The target is the Mpv17-like protein from Daphnia, possibly a single domain of it.

Target sequence: MLRKFTVLFTKYPISRGMVVYAILWPSSDLCRQLATSGIQKDKTTPVDLPRLARFSLFGTLWVAPTVFTWVKISSRLIPGSSLRVAAVKAILEQFTYGPFSIISFYFGMNLLEGKSSNEAWHEVENKFLQTWKTGVKFWPVVQTFNFALIPERNRVVFVGLASFIWTAYLSFMEASSS

Starting binder sequence: SLPELYIEITEEKIEVMKELAEARKKKEEYEEKGEEVPEEILEEVKKLEQEVDAFPFMQDVTIEAMIIVFIIKPLAA

Structure prediction before any mutation:
């Protein structure tokens, strides 16, 4: 049974990220929902299950494929695996894929919530700059720590945990009032 | 459970690695004789190498899932 999954992940590499984000994105939102309830000391508010489903669908069907594509493009533009290459890629990402992902997140999630395109775009305008500024600080720090201090074997797990935290931040920002 | 799943993934990785070692031994026997390696053996080695390369990913996902559960469980209490 486990060997069937090795065939899937080998034959279709994009499926690796899709499986991860199918789990990671709703888990991050669940973590955010539970943390919000804990801070407010309100255990009577049930978990918003449709929101978890929206996060899973967005992460799996949009974020994973677009990240896969961006990684392919950036690796062709800036080949290598050194700390310098990683730093250059991280900086390039914050001016290319970073803005794209943030805009598509706010726009796409608000459309999935049933809002109009005008309402969705208004949310982008209200939240983009704060989110982008946070990401410009977060990701270079994470990647520098990752390549400077984290053993190569554990780097994938470390970035995965950073992505979990980042996605929880996105969930918090999307849920907040404009 | 997630620890049991990690153990199962690791055990399957070991089994596939044993199969790869056997396939590589067959390939080396032909090479030592100076004979051309049959295509079946080359394909088997390539297939098994690709399968082995998927296990680190599966192990990493399981570790991440365990960490996520560790973070979330206290919040749900």

Every structure and outcome here is a computed prediction, not a laboratory measurement.

## Round 1: Q50Y, F55N

Both mutations fall in the binder's second helix, where Q50 hydrogen-bonds to the backbone of target T10 and F55 rests on target T6. Predicted binding by the variant falls far short of the running best, still the starting design. No reliable pose emerges. Losing the hydrogen bond or the aromatic ring could be responsible.

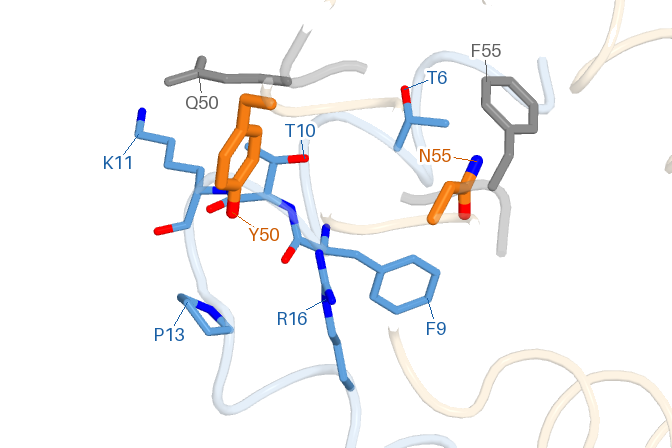
Q50Y and F55N, laid onto the earlier pose near target T6 and T10, with old side chains gray, new ones orange and target residues blue. Only one of the repeated predictions is pictured each time, with dashes for its possible hydrogen bonds; the text goes by what most predictions agree on, which may be fewer bonds.

## Round 2: I9L, I72R

I9, in the first helix, touches target L2, while I72, in the second, lies against target S27, L30 and C31. Grafting I9L and I72R onto the running best greatly loosens its predicted grip. The variant cannot be placed with confidence. A charge on that largely nonpolar patch seems a likelier cause than the conservative leucine swap.

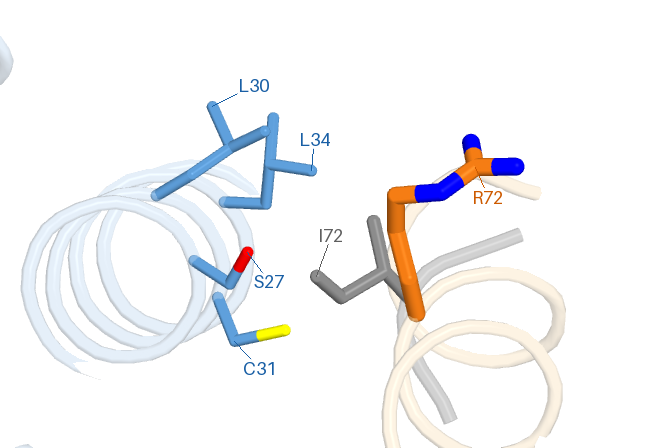
I72R beside target S27, L30, C31 and L34.

## Round 3: E51T, I67E, I68V

E51 forms a salt bridge with target R3, and I67 and I68 cover target L161 and F164, respectively. With these mutations, predicted binding goes down sharply. The pose is uncertain, but a carboxylate facing leucine is a plausible liability.

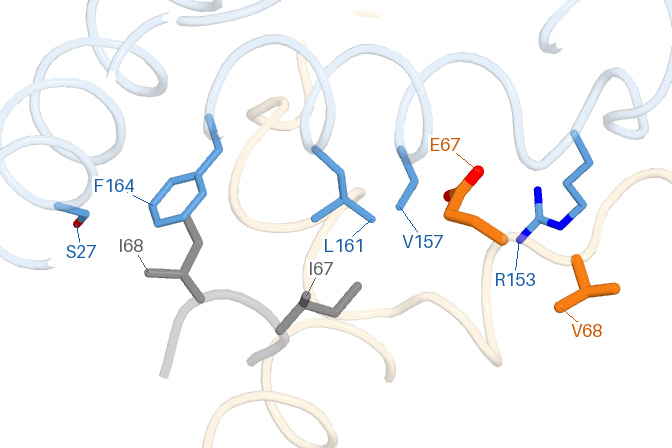
I68V and I67E, laid onto the earlier pose near target L161 and F164.

## Round 4: E64R, I67E

E64 lies against target V157 and G160, one turn from where I67 meets target L161. Modelled binding by this variant trails the running best by a wide margin. Neither new residue keeps a stable contact, and although I68 reaches target S27, D60 leaves target V157 and I71 leaves target F164. The new charged groups probably suit this hydrophobic surface poorly.

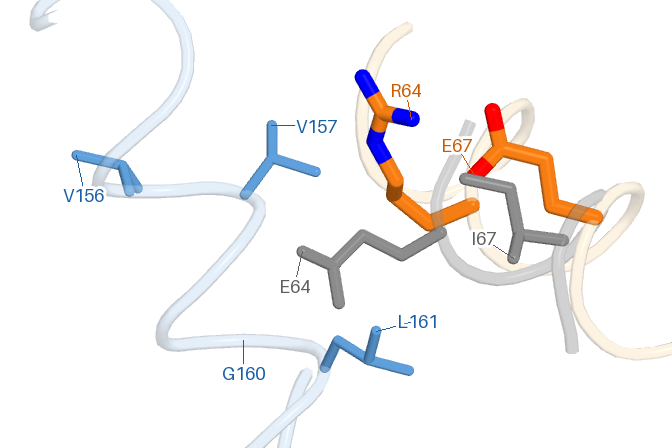
E64R and I67E near target V157, G160 and L161.

## Round 5: F55Y, I67V, I71T

F55, I67 and I71 contact target T6, L161 and F164, respectively. Grafting in these mutations loosens the predicted grip. Y55 and V67 keep their partners, but T71 only grazes target C31 and F164. A smaller, more polar side chain may cover the ring less well, though the other mutations could contribute.

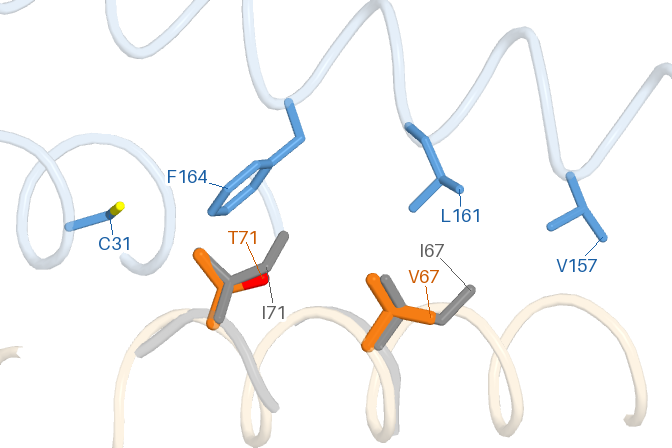
I71T and I67V near target C31, L161 and F164.

## Round 6: A54V, Q59E

A54 sits against target T6, while Q59 has no lasting partner. Predicted binding stays about the same, and the running best is retained. V54 shifts to target F9 and T10, and E59 brushes target R153. E12 gains a salt bridge to target R3, but Q50 loses its hydrogen bond, so gains and losses may cancel.

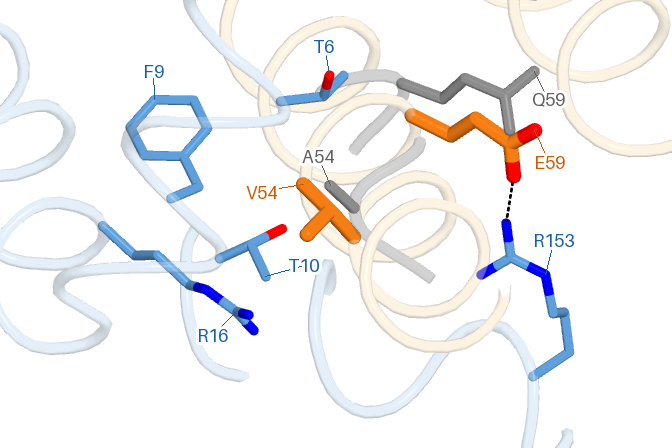
A54V and Q59E near target T6, F9, T10 and R153.

## Round 7: M58V, I72T

M58 nestles among target L2, F5, T6 and F9, and I72 meets target S27, L30 and C31. The variant's predicted binding lags far behind the running best. No dependable pose is found. Both replacements are shorter, and plausibly leave these hydrophobic patches underfilled.

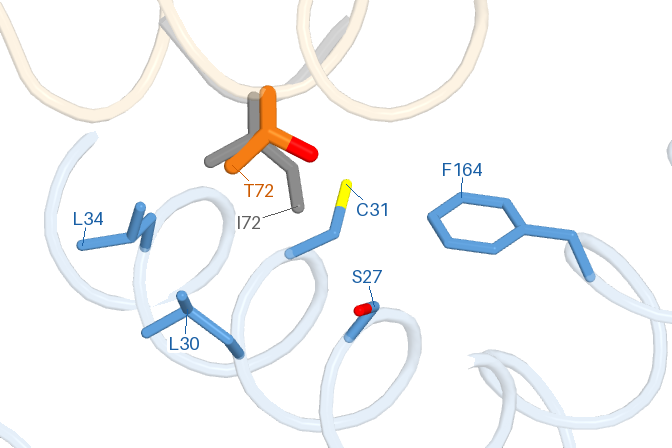
I72T near target S27, L30 and C31.

## Round 8: E51Q, F70S

E51 pairs with target R3, whereas F70 makes no sustained target contact. Grafting on E51Q and F70S improves the predicted grip, and both are carried forward in a new running best.

Q51 rests on target T6, S70 stays clear of the target, and E12 gains a salt bridge to target R3. The arginine's change of partner may offset the lost charge, but the contacts do not show which mutation brings the improvement.

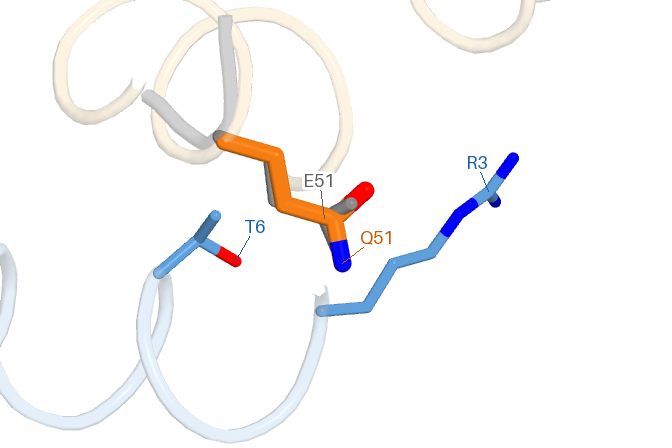
E51Q beside target R3 and T6.

## Round 9: E12I, A54L

E12, in the first helix, touches target L2 and pairs with target R3, while A54 faces target T6. With E12I and A54L, computed binding drops steeply. I12 keeps only target L2. L54 spreads across target T6, F9, T10 and R16, yet I9 and V16 lose their contacts and Q50 its hydrogen bond. The missing salt bridge may be costly, or leucine may crowd a site that accepts valine.

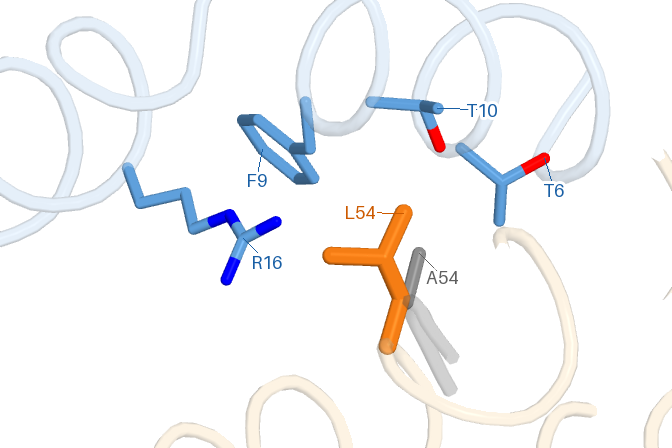
A54L among target T6, F9, T10 and R16.

## Round 10: V16K, E64F, L75W

V16 touches target R3, and L75 meets target C31 and L34. E64 lies over target G160 and hydrogen-bonds to the backbone of target L161. Predicted binding by the variant is far weaker than that of the running best. Its placement is unresolved. Lysine could repel the arginine, and either large ring could obstruct a close fit.

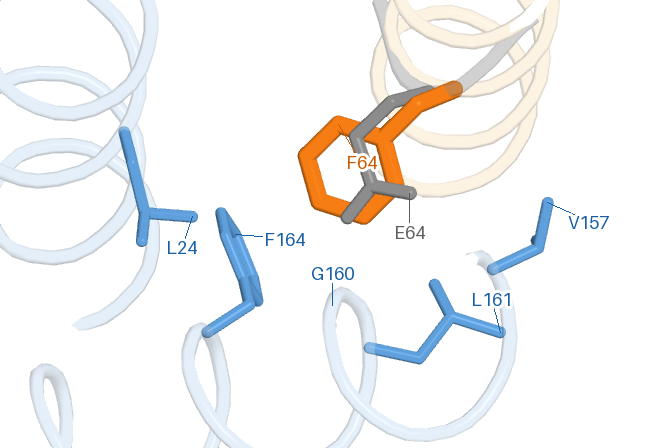
E64F near target V157, G160 and L161.

## Round 11: I68V, I72L

I68 and I72 both touch target F164, and I72 also reaches target S27, L30 and C31. Grafting this pair onto the running best weakens its modelled grip. V68 still meets the ring, but L72 retains only target L30 and C31. Shape appears to matter here as well as hydrophobicity, although neither mutation is tested alone.

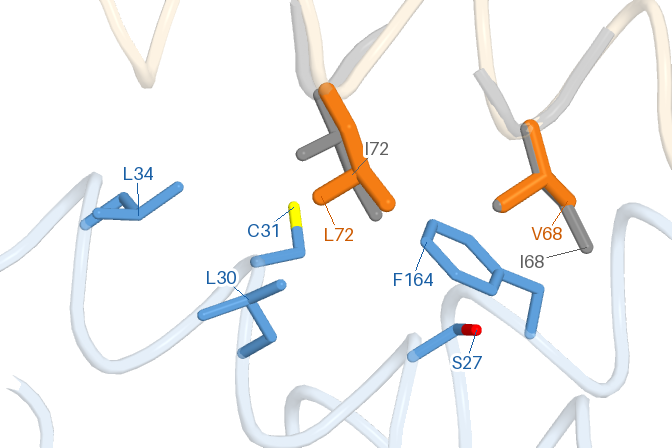
I72L and I68V near target S27, L30, C31 and F164.

## Round 12: E19M, D53N, I71R

E19 forms a salt bridge with target R3, D53 skims target R16, and I71 leans on target F164. Predicted binding goes down substantially with these mutations. No trustworthy pose results. Removing acids near target arginines and adding a charge to hydrophobic packing could each hurt.

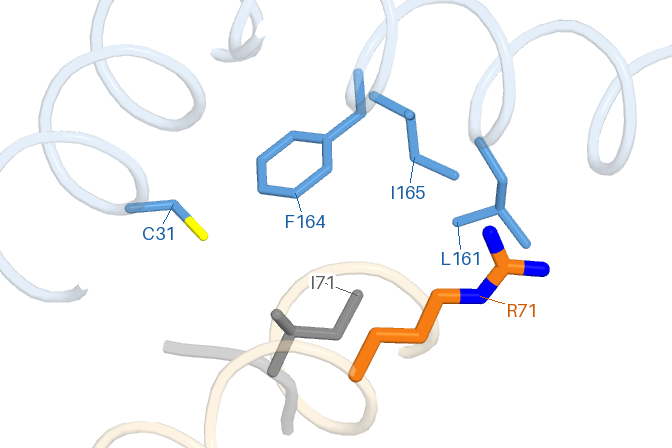
I71R, laid onto the earlier pose near target C31, L161 and F164.

## Round 13: G34E, E64Q

G34 is in a binder loop with no regular target contact, and E64 meets target G160 and the backbone of target L161. Predicted binding by the variant resembles that of the running best, which stays in place. E34 finds no partner. Q64 touches target V157 and hydrogen-bonds to the backbone of target V156, suggesting that a similarly sized neutral group can replace the acid.

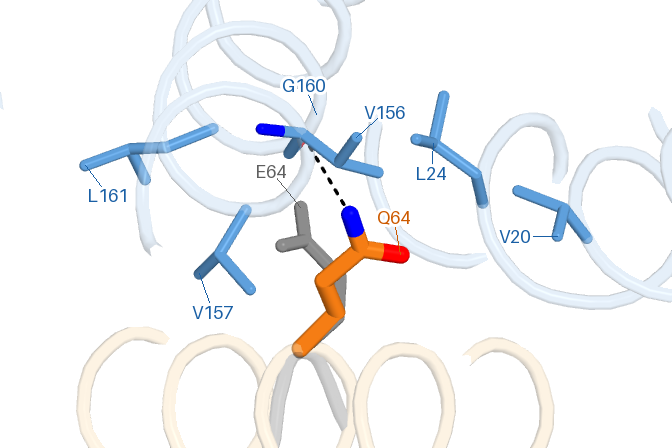
E64Q near target V156, V157, G160 and L161.

## Round 14: E19M, M58F, D60N

E19 pairs with target R3, M58 contacts target L2 and F9, and D60 rests against target V157. Grafting in these mutations loosens the expected grip considerably. The model settles on no convincing pose. A rigid ring may fit less well than flexible methionine, but the lost acids are also candidates.

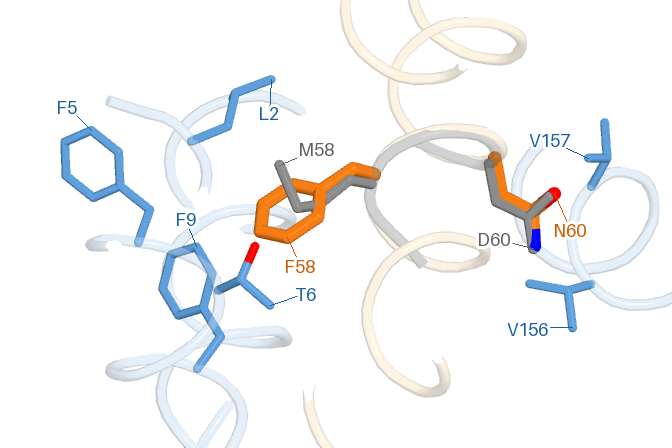
M58F and D60N near target L2, F9 and V157.

## Round 15: K46E, P56D, I63L

Of these second-helix residues, only I63 consistently touches the target, at V157. Predicted binding goes up, and all three mutations join the running best.

L63 keeps that contact, while E46 and D56 make no stable ones. D53 gains a salt bridge to target R16 and F55 extends to target L2 and R3, as the first helix gives up some packing. Replacing proline may regularize the helix, and added negative charge may complement the target's arginines, but neither effect is isolated.

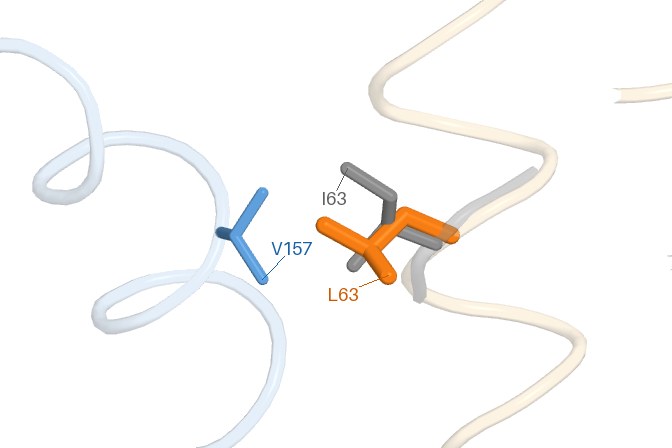
I63L beside target V157.

## Round 16: E43A, Q51E, E64Q

E43 has no consistent partner, Q51 lightly touches target R3 and T6, and E64 meets target G160 and L161. Modelled binding by the variant is about level with the running best, so the mutations are not kept. A43 stays unengaged, and Q64 again moves to target V156 and V157. E51 regains its salt bridge to target R3 while E12 loses its own, suggesting that these acids are alternative partners.

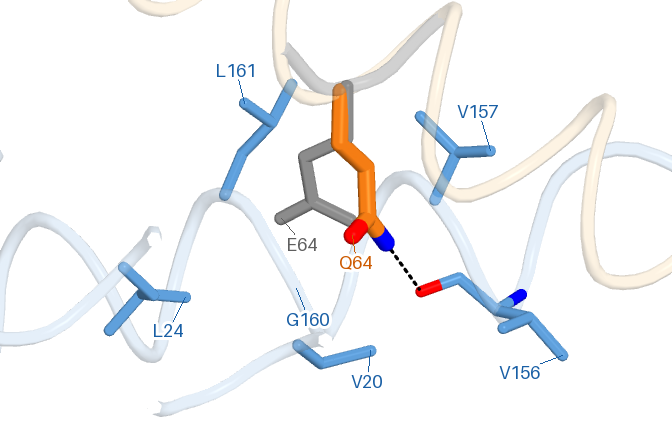
E64Q near target V156, V157, G160 and L161.

## Round 17: Q50N, F57D

Q50 touches target T10, and F57 spans target F9, R16 and V20. Grafting on Q50N and F57D greatly weakens the predicted grip. N50 keeps its contact. D57 still meets target F9 and forms a salt bridge with target R16, but no longer reaches target V20, and D53 loses its own bridge. The exchanged ion pair probably cannot repay the loss of aromatic packing.

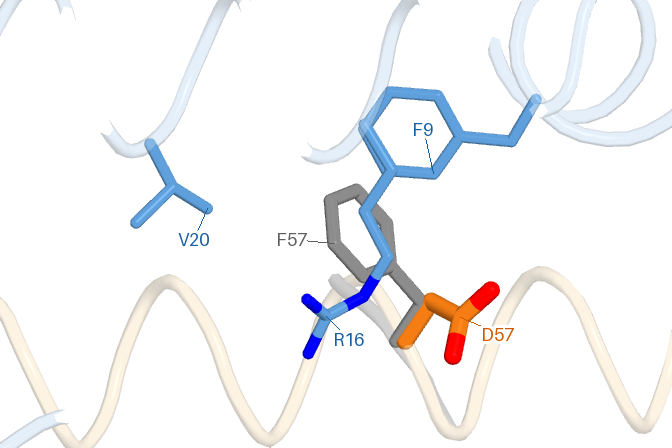
F57D beside target F9, R16 and V20.

## What the target wants

The best design overall comes from round 15 and carries K46E, E51Q, P56D, I63L and F70S. It has a confidently modelled interface and is predicted to bind far better than the start.

Final binder sequence: SLPELYIEITEEKIEVMKELAEARKKKEEYEEKGEEVPEEILEEVEKLEQQVDAFDFMQDVTLEAMIIVSIIKPLAA

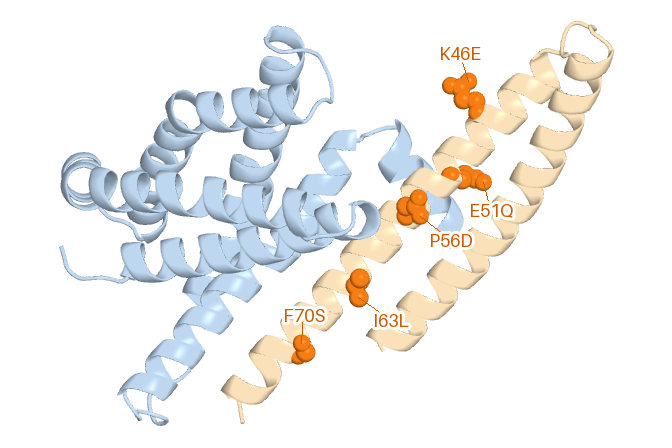
The final complex, with the target pale blue, the binder pale orange and side chains that differ from the start as orange spheres.

The predictions favor a hydrophobic face along the binder's second helix. Phenylalanines at 55 and 57, methionine at 58 and a small residue at 54 cover target L2, F5, T6, F9 and V20. Further along, L63 meets target V157, I67 meets target L161, I68 and I71 meet target F164, and I72 and L75 cover target S27, L30, C31 and L34. Position 64 accepts glutamate or glutamine, each able to hydrogen-bond to the target backbone.

The models also favor acids facing the target's arginines: E12 and E19 for target R3, D53 for target R16, and D60 for target R153. Position 51 can be neutral.

Since mutations always come in groups, the cautions are inferences. The predictions argue against charges at 57, 67, 71 and 72, smaller or more polar residues on the hydrophobic face, arginine or phenylalanine at 64, and removing the acids at 12 and 19.